Mutations in an antibody Fv designed against an antibiotic biosynthesis monooxygenase domain

The starting design was an antibody Fv whose heavy chain (HC) and light chain (LC) loops sat across helices, strands and loops of an antibiotic biosynthesis monooxygenase domain-containing protein from Alphaproteobacteria. All structures and effects on binding described here were computed, not measured.

Target sequence: MFVAAYWWKVHPGKEEQFRAAWRRGTALIREKYGSLGSRLHYEAETGRFIGIAEWPDRGTWQRAFDARMVYDEPDTRAAFVDAISDWAEEPLLLMEVTDDLLGRQD

Starting design: VH: QVELVQSGAEVKKPGESLKISCKGSGYTFTYFRIGWVRQAPGKGLEWMGEINPHDLDIEYSPSFQGQVTISADKSISTAYLQWSSLKASDTAMYYCARTMLFLHVLAYWGQGTLVTVSS VL: DIALTQPASVSGSPGQSITISCTGTSSGNDKFDYYSWYQQHPGKAPKLMIYENAQRPSGVSNRFSGSKSGNTASLTISGLQAEDEADYYCSSYDFSRKIYVFGGGTKLTVL

Predicted starting complex, target first:
Amino acid sequence: MFVAAYWWKVHPGKEEQFRAAWRRGTALIREKYGSLGSRLHYEAETGRFIGIAEWPDRGTWQRAFDARMVYDEPDTRAAFVDAISDWAEEPLLLMEVTDDLLGRQD
Amino acid sequence: QVELVQSGAEVKKPGESLKISCKGSGYTFTYFRIGWVRQAPGKGLEWMGEINPHDLDIEYSPSFQGQVTISADKSISTAYLQWSSLKASDTAMYYCARTMLFLHVLAYWGQGTLVTVSS
Amino acid sequence: DIALTQPASVSGSPGQSITISCTGTSSGNDKFDYYSWYQQHPGKAPKLMIYENAQRPSGVSNRFSGSKSGNTASLTISGLQAEDEADYYCSSYDFSRKIYVFGGGTKLTVL
Repeated sequence: MFVAAYWWKVHPGKEEQFRAAWRRGTALIREKYGSLGSRLHYEAETGRFIGIAEWPDRGTWQRAFDARMVYDEPDTRAAFVDAISDWAEEPLLLMEVTDDLLGRQD
Repeated sequence: QVELVQSGAEVKKPGESLKISCKGSGYTFTYFRIGWVRQAPGKGLEWMGEINPHDLDIEYSPSFQGQVTISADKSISTAYLQWSSLKASDTAMYYCARTMLFLHVLAYWGQGTLVTVSS
Repeated sequence: DIALTQPASVSGSPGQSITISCTGTSSGNDKFDYYSWYQQHPGKAPKLMIYENAQRPSGVSNRFSGSKSGNTASLTISGLQAEDEADYYCSSYDFSRKIYVFGGGTKLTVL
């Protein structure tokens, strides 16, 4: 299992617009490229939203990343980009899961 | 800060070989494709191709396929554009460029390398 | 064929607004959804002015704005200044061919 993390800052008042577009975009990315899903977090100390995504393996993530994780829903992409005021120049973290002691359901 | 620094101007004769370079700094070089853009004197911008330094995957514009070689050496964070036999029509400014994260947008540009091919 | 068509030149007076158009051809499912604009002064590298149709990079004046309607992207420059005199290129990515496409460029003259 491979994990990728990214961050965004959001214009004041556009937080729900961002979260809605992020949720829809994440679902489209999962469907198109085969991610395992993602969780969105807020880091208060930096004012950043941080998405942490799981992928079956690095190769699956790499194919999506090389394609720039595009999806065919322009209004959702426009809403997403309109909401962000700043974002990561590159992935924050790229990691292999070596040991998983989190509880999970199959 | 993201920076792309290109090798200096070249004056060459037809038939000579040439390899020009683009060194990236201020970011993780293997995370981004590096593209090459040609601009002949007084003409517009033409995208030539790009390389992914991670796996050395190359995409060429059909107009430049077989006419140039794009390569990279990730150990020194450098991409290359090379010709085996220059022509006078290769006289142009050559830029390297890097994209934004997740976007097909050329946000970062090198300063350019002027290549002059004349007898 | 997929191409980006721009006017060869436009002109305006200081303080005026001008708009540069960029029309993509549309054929079947081949179309451009995301346009960028680059400014180029003589002897300098292109500078990204607009991306994703309407977004400005940090450090780009709000006098520059972008929009898209159908298959036509537009760059609008308000409050024209002498320093805006440059060549302007639109660009988009062809996802089916995996190539970047540039328009032919527009020379802006500030009279």

Residues are numbered sequentially along each chain, not by an antibody scheme, and binder residues carry the prefix HC or LC. In CDR-H3, HC F102 lay against target Y6, F65 and M69, while HC L101 spanned target F65 and the stretch from A88 to P91. In CDR-H1, HC T28 hydrogen-bonded to target E90, and HC Y31 rested on target E90, P91 and L94. CDR-H2 faced target Q62 and D66. The light chain met a target helix, with LC Y34 against R77 and LC E52 forming a salt bridge to the same arginine. Each round was compared with the parent, meaning the best design up to that point.

Round 1 made the mutation HC F102S, and the modelled interface deteriorated. The phenylalanine had offered a broad nonpolar face to the rings of target Y6 and F65 and to M69. Serine is small and polar, and probably left that patch uncovered. The variant could not be placed reliably on the target, so this reading rests on the parent's contacts.

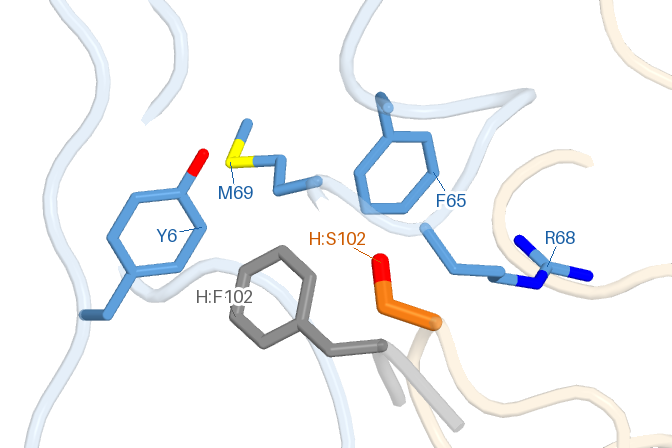
HC F102S is overlaid on the parent's pose, with the old side chain in gray, the new one in orange, and target Y6, F65, R68 and M69 in blue. The close-ups each come from a single predicted structure, whose polar contacts are dashed; only those that persist from model to model count as bonds in the text.

In round 2, HC F102L also made the modelled interface deteriorate. Again no trustworthy pose emerged. Leucine is hydrophobic but branched and smaller than phenylalanine, which suggests that the patch around target Y6 and F65 needed the size or flatness of a ring as well as nonpolar character.

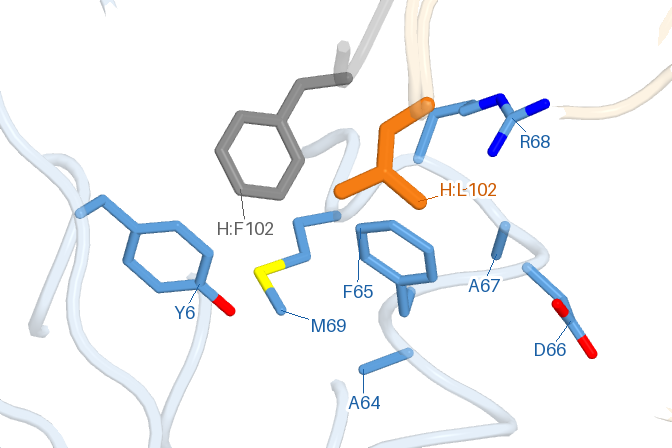
HC F102L is superimposed on the parent's pose among target Y6, A64, F65, D66, A67, R68 and M69.

With HC F102N in round 3, the modelled interface deteriorated once more. Asparagine has a planar end group, but it is short and polar, and the largely nonpolar patch would probably have repaid little of the cost of burying it. Its contacts could not be read because the binding pose was uncertain.

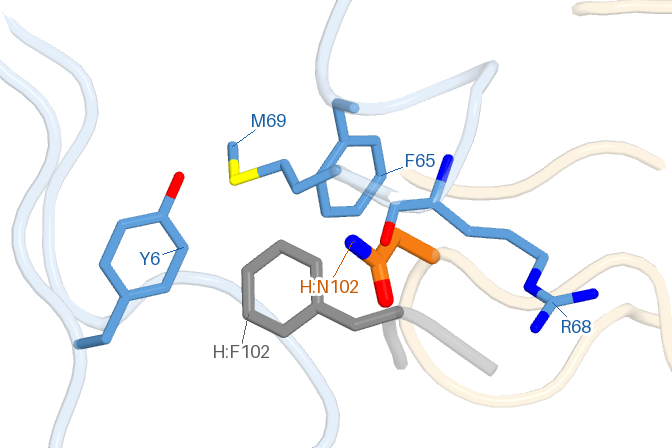
HC F102N is shown with target Y6, F65, R68 and M69.

Round 4 tested LC Y34Q and gave a poorer modelled interface. The tyrosine had leaned on target R77, and aromatic rings generally pair well with the flat, charged end of arginine. A flexible glutamine may have supplied too little surface, although no dependable pose was available to check this.

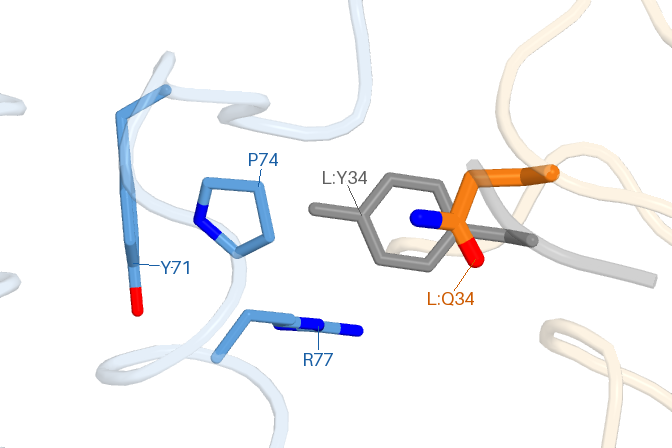
LC Y34Q appears beside target Y71, P74 and R77.

Round 5 combined HC F102V with LC Q55W, and the modelled interface deteriorated. Valine removed the ring from the target's Y6, F65 and M69 patch, while tryptophan added bulk where glutamine had touched target V81. The variant's placement was unresolved. The earlier rounds made the valine a plausible cause, but the effect of the tryptophan could not be separated from it.

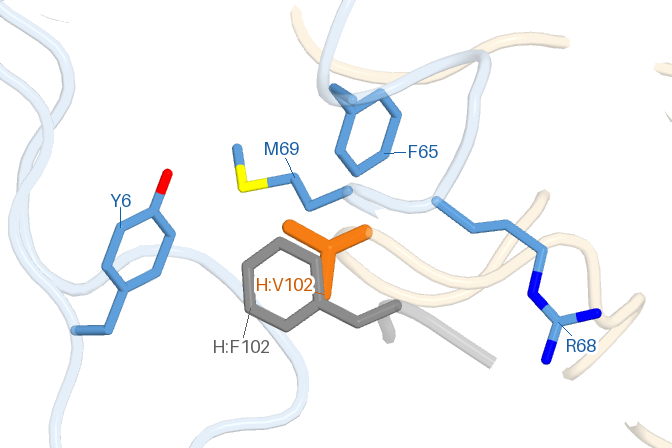
HC F102V is drawn with target Y6, F65, R68 and M69.

HC D55R, in round 6, led to a deterioration of the modelled interface. The aspartate had sat close to target D66, a like charge, so a positive replacement might have been expected to help. The parent's contacts did not explain the result, and the variant gave no credible pose. Arginine may have been too long for the site. The starting design remained the parent.

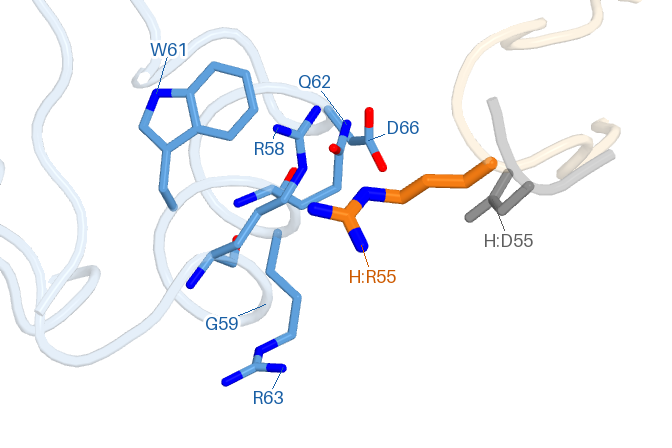
HC D55R is laid over the parent's pose near target R58, G59, W61, Q62, R63 and D66.

Round 7 introduced HC R33Y, and the modelled interface improved greatly. The arginine had only grazed target D66 and R68, whereas the tyrosine hydrogen-bonded to the backbone of D66 and lay against R68. Around it, HC E50 gained a salt bridge with target R68, HC F102 also reached that arginine, and HC Y31 met target F65. HC T99 lost its hydrogen bond to target R68, and HC L101 lost contact with target A88. Replacing a nearby positive charge with a ring probably let the target's arginine settle into the binder. This variant became the parent.

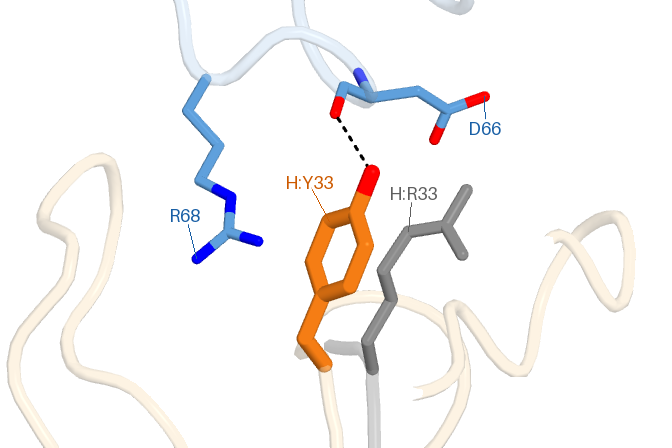
HC R33Y is shown next to target D66 and R68.

Round 8 paired HC Y31N with HC L101I, and the modelled interface deteriorated sharply. The asparagine still touched target F65 but gave up the tyrosine's contacts with E90, P91 and L94. The isoleucine held on to target F65, E89 and E90 but no longer reached P91. Both mutations thus withdrew from the target's proline, and the lost nonpolar packing is a likely cause, though the share due to each is unknown.

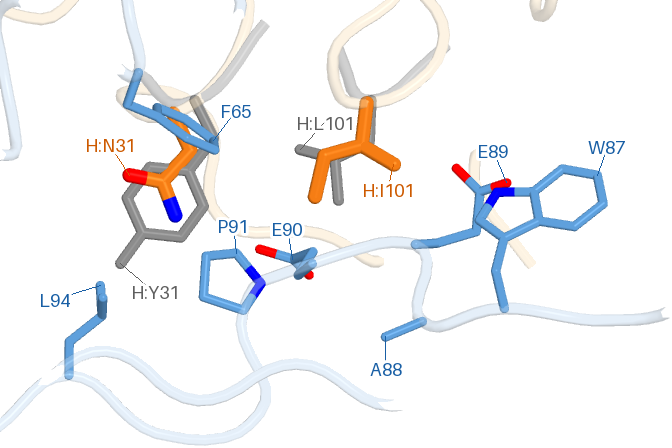
HC Y31N and HC L101I appear with target F65, W87, A88, E89, E90, P91 and L94.

In round 9, HC Y31F improved the modelled interface. The phenylalanine covered target F65, E90, P91 and L94 just as the tyrosine had, so the contacts alone did not account for the gain. One possibility is that the hydroxyl had been costly to bury in mostly nonpolar surroundings. The mutation was carried forward alongside HC R33Y.

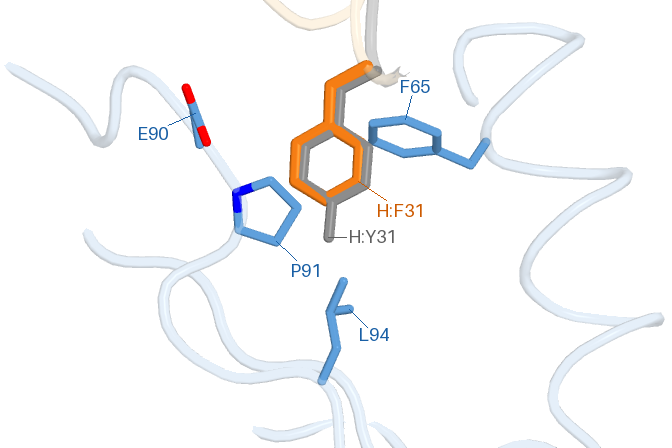
HC Y31F is drawn against target F65, E90, P91 and L94.

HC F31Y and HC H104Y came together in round 10, and the modelled interface deteriorated. The restored HC Y31 had the same neighbours as the phenylalanine. HC Y104 stayed against target R68, as the histidine had, and added a hydrogen bond to the backbone of target A67. Elsewhere, HC Y33 gained packing with target D66, and LC Y34 lost a contact it had made with target P74 in the parent. Undoing round 9 could have been enough to cause the decline, so the value of HC H104Y by itself stayed open.

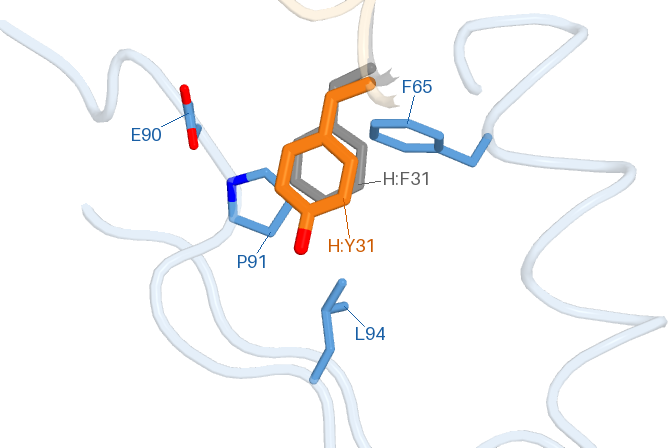
HC F31Y is shown among target F65, E90, P91 and L94.

Round 11 made HC T28S, which left the modelled interface worse than the parent's. Serine preserved the threonine's backbone and side-chain hydrogen bonding to target E90, so no lost contact explained the change. Threonine's extra methyl group may have helped to hold the hydroxyl or the loop in position.

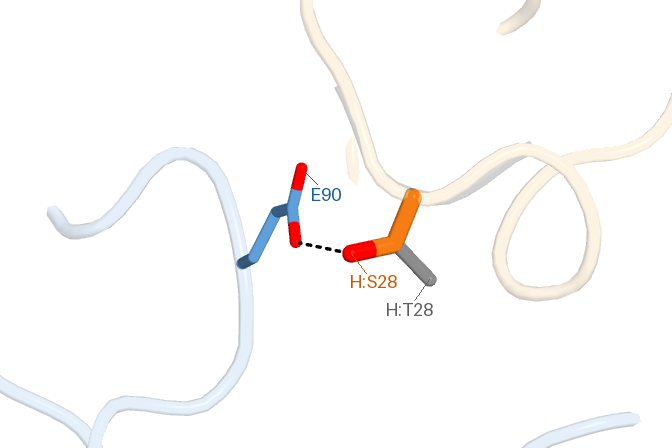
HC T28S appears with target E90.

When round 12 brought in HC D55N and LC Y34F, the modelled interface improved. The asparagine replaced a close approach of like charges with a hydrogen bond to target D66. Unlike the arginine of round 6, it removed the negative charge without changing the side chain's size. The phenylalanine kept the tyrosine's contacts with target P74 and R77 and added A78, a nonpolar neighbour suited to a plain ring. HC L101 also picked up contact with target P91, and LC Y51, in the framework, hydrogen-bonded to target W87. Neither mutation was tested alone, and both passed into the new parent.

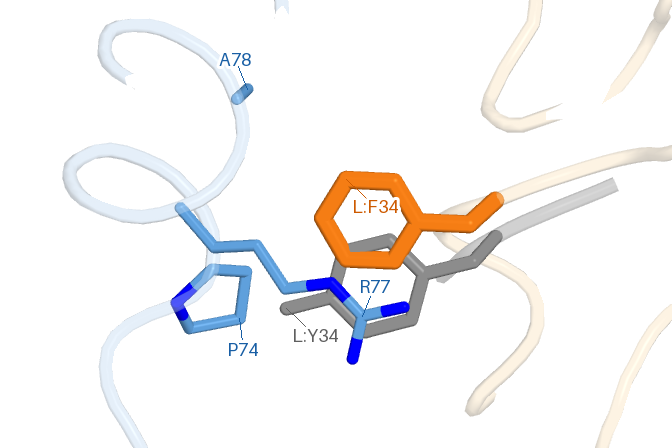
LC Y34F is shown alongside target P74, R77 and A78.

Round 13 joined LC F34L to LC Y100M, and the modelled interface deteriorated. The leucine retained target R77 but lost P74 and A78, and the neighbouring LC D33 also came away from target P74. The methionine made no consistent contact where the tyrosine had hydrogen-bonded to target R68. Either the reduced cover of the helix or the missing hydrogen bond could have been responsible.

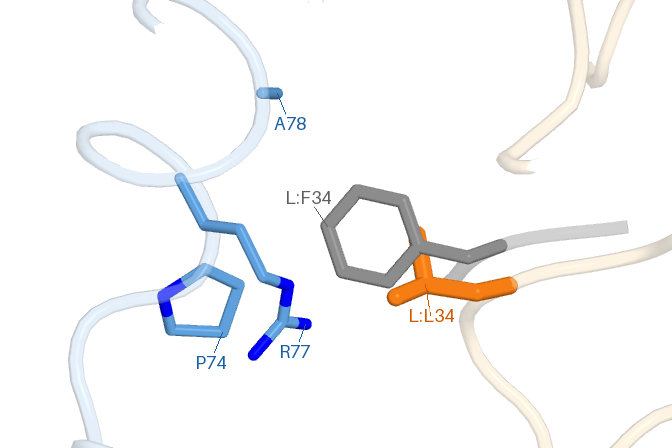
LC F34L is drawn with target P74, R77 and A78.

In round 14, HC F31I caused a large deterioration of the modelled interface. Isoleucine touched target F65 and P91 but fell short of E90 and L94, and new packing between HC Y108 and target E89 did not compensate. The asparagine of round 8 had also lost target E90 and L94. This suggests that the position depended on the reach of an aromatic ring, beyond hydrophobicity alone.

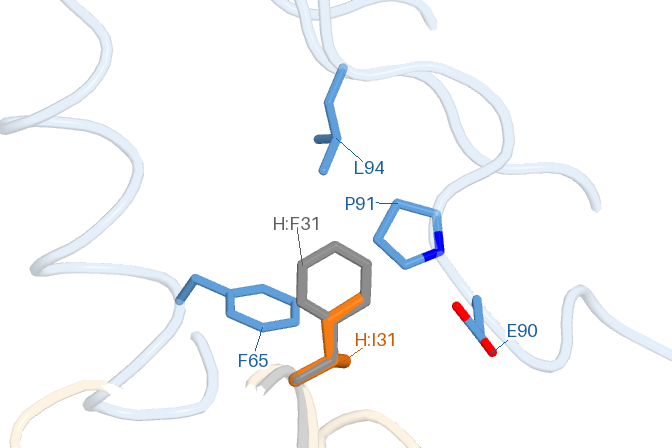
HC F31I appears among target F65, E90, P91 and L94.

Round 15 tried HC H54Y, and the modelled interface deteriorated. Histidine and tyrosine both rested on target Q62, leaving no clear explanation in the contacts. The larger ring found no new partner and may have fitted less comfortably against this helix. The parent was kept.

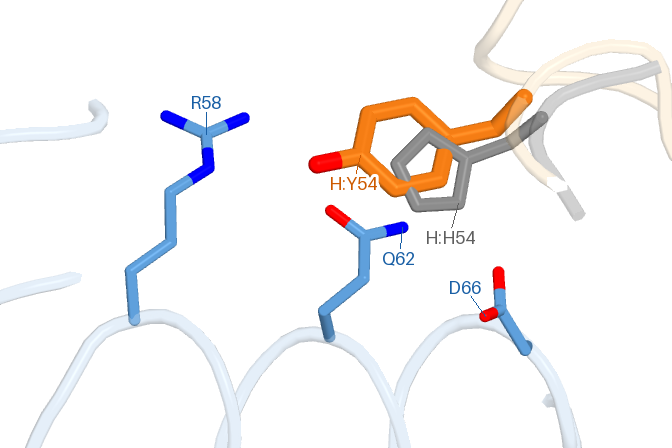
HC H54Y is shown near target R58, Q62 and D66.

The best design overall was the one from round 12, carrying HC Y31F, HC R33Y, HC D55N and LC Y34F. Its modelled interface was greatly improved over that of the starting design, and its pose was predicted with confidence.

Final design: VH: QVELVQSGAEVKKPGESLKISCKGSGYTFTFFYIGWVRQAPGKGLEWMGEINPHNLDIEYSPSFQGQVTISADKSISTAYLQWSSLKASDTAMYYCARTMLFLHVLAYWGQGTLVTVSS VL: DIALTQPASVSGSPGQSITISCTGTSSGNDKFDFYSWYQQHPGKAPKLMIYENAQRPSGVSNRFSGSKSGNTASLTISGLQAEDEADYYCSSYDFSRKIYVFGGGTKLTVL

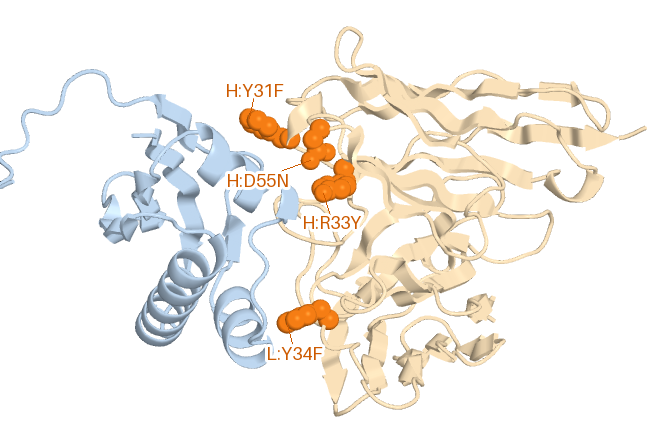
The whole final complex is shown with the target in pale blue, the binder in pale orange, and the side chains that differ from the start as orange spheres.

Taken together, the predictions favored aromatic rings over this target's nonpolar patches. Phenylalanine at HC 102, against target Y6, F65 and M69, outperformed serine, leucine and asparagine. At HC 31, across target F65, E90, P91 and L94, phenylalanine was preferred to tyrosine and strongly preferred to isoleucine, with HC L101 covering the adjoining surface. A ring was also favored at LC 34, along target P74, R77 and A78, although phenylalanine and leucine were assessed there only in paired mutations.

Around target D66 and R68, the predictions favored tyrosine at HC 33, the only mutation to bring a large gain. In the best design, HC E50, HC H104 and LC Y100 gave target R68 its polar partners, and a neutral asparagine at HC 55 hydrogen-bonded to target D66. Threonine at HC 28 and histidine at HC 54 were better left in place. The predictions argued against arginine at HC 33 or HC 55, against trading the interface rings for smaller aliphatic or polar side chains, and against assuming that a mutation is harmless because it keeps the same contacts.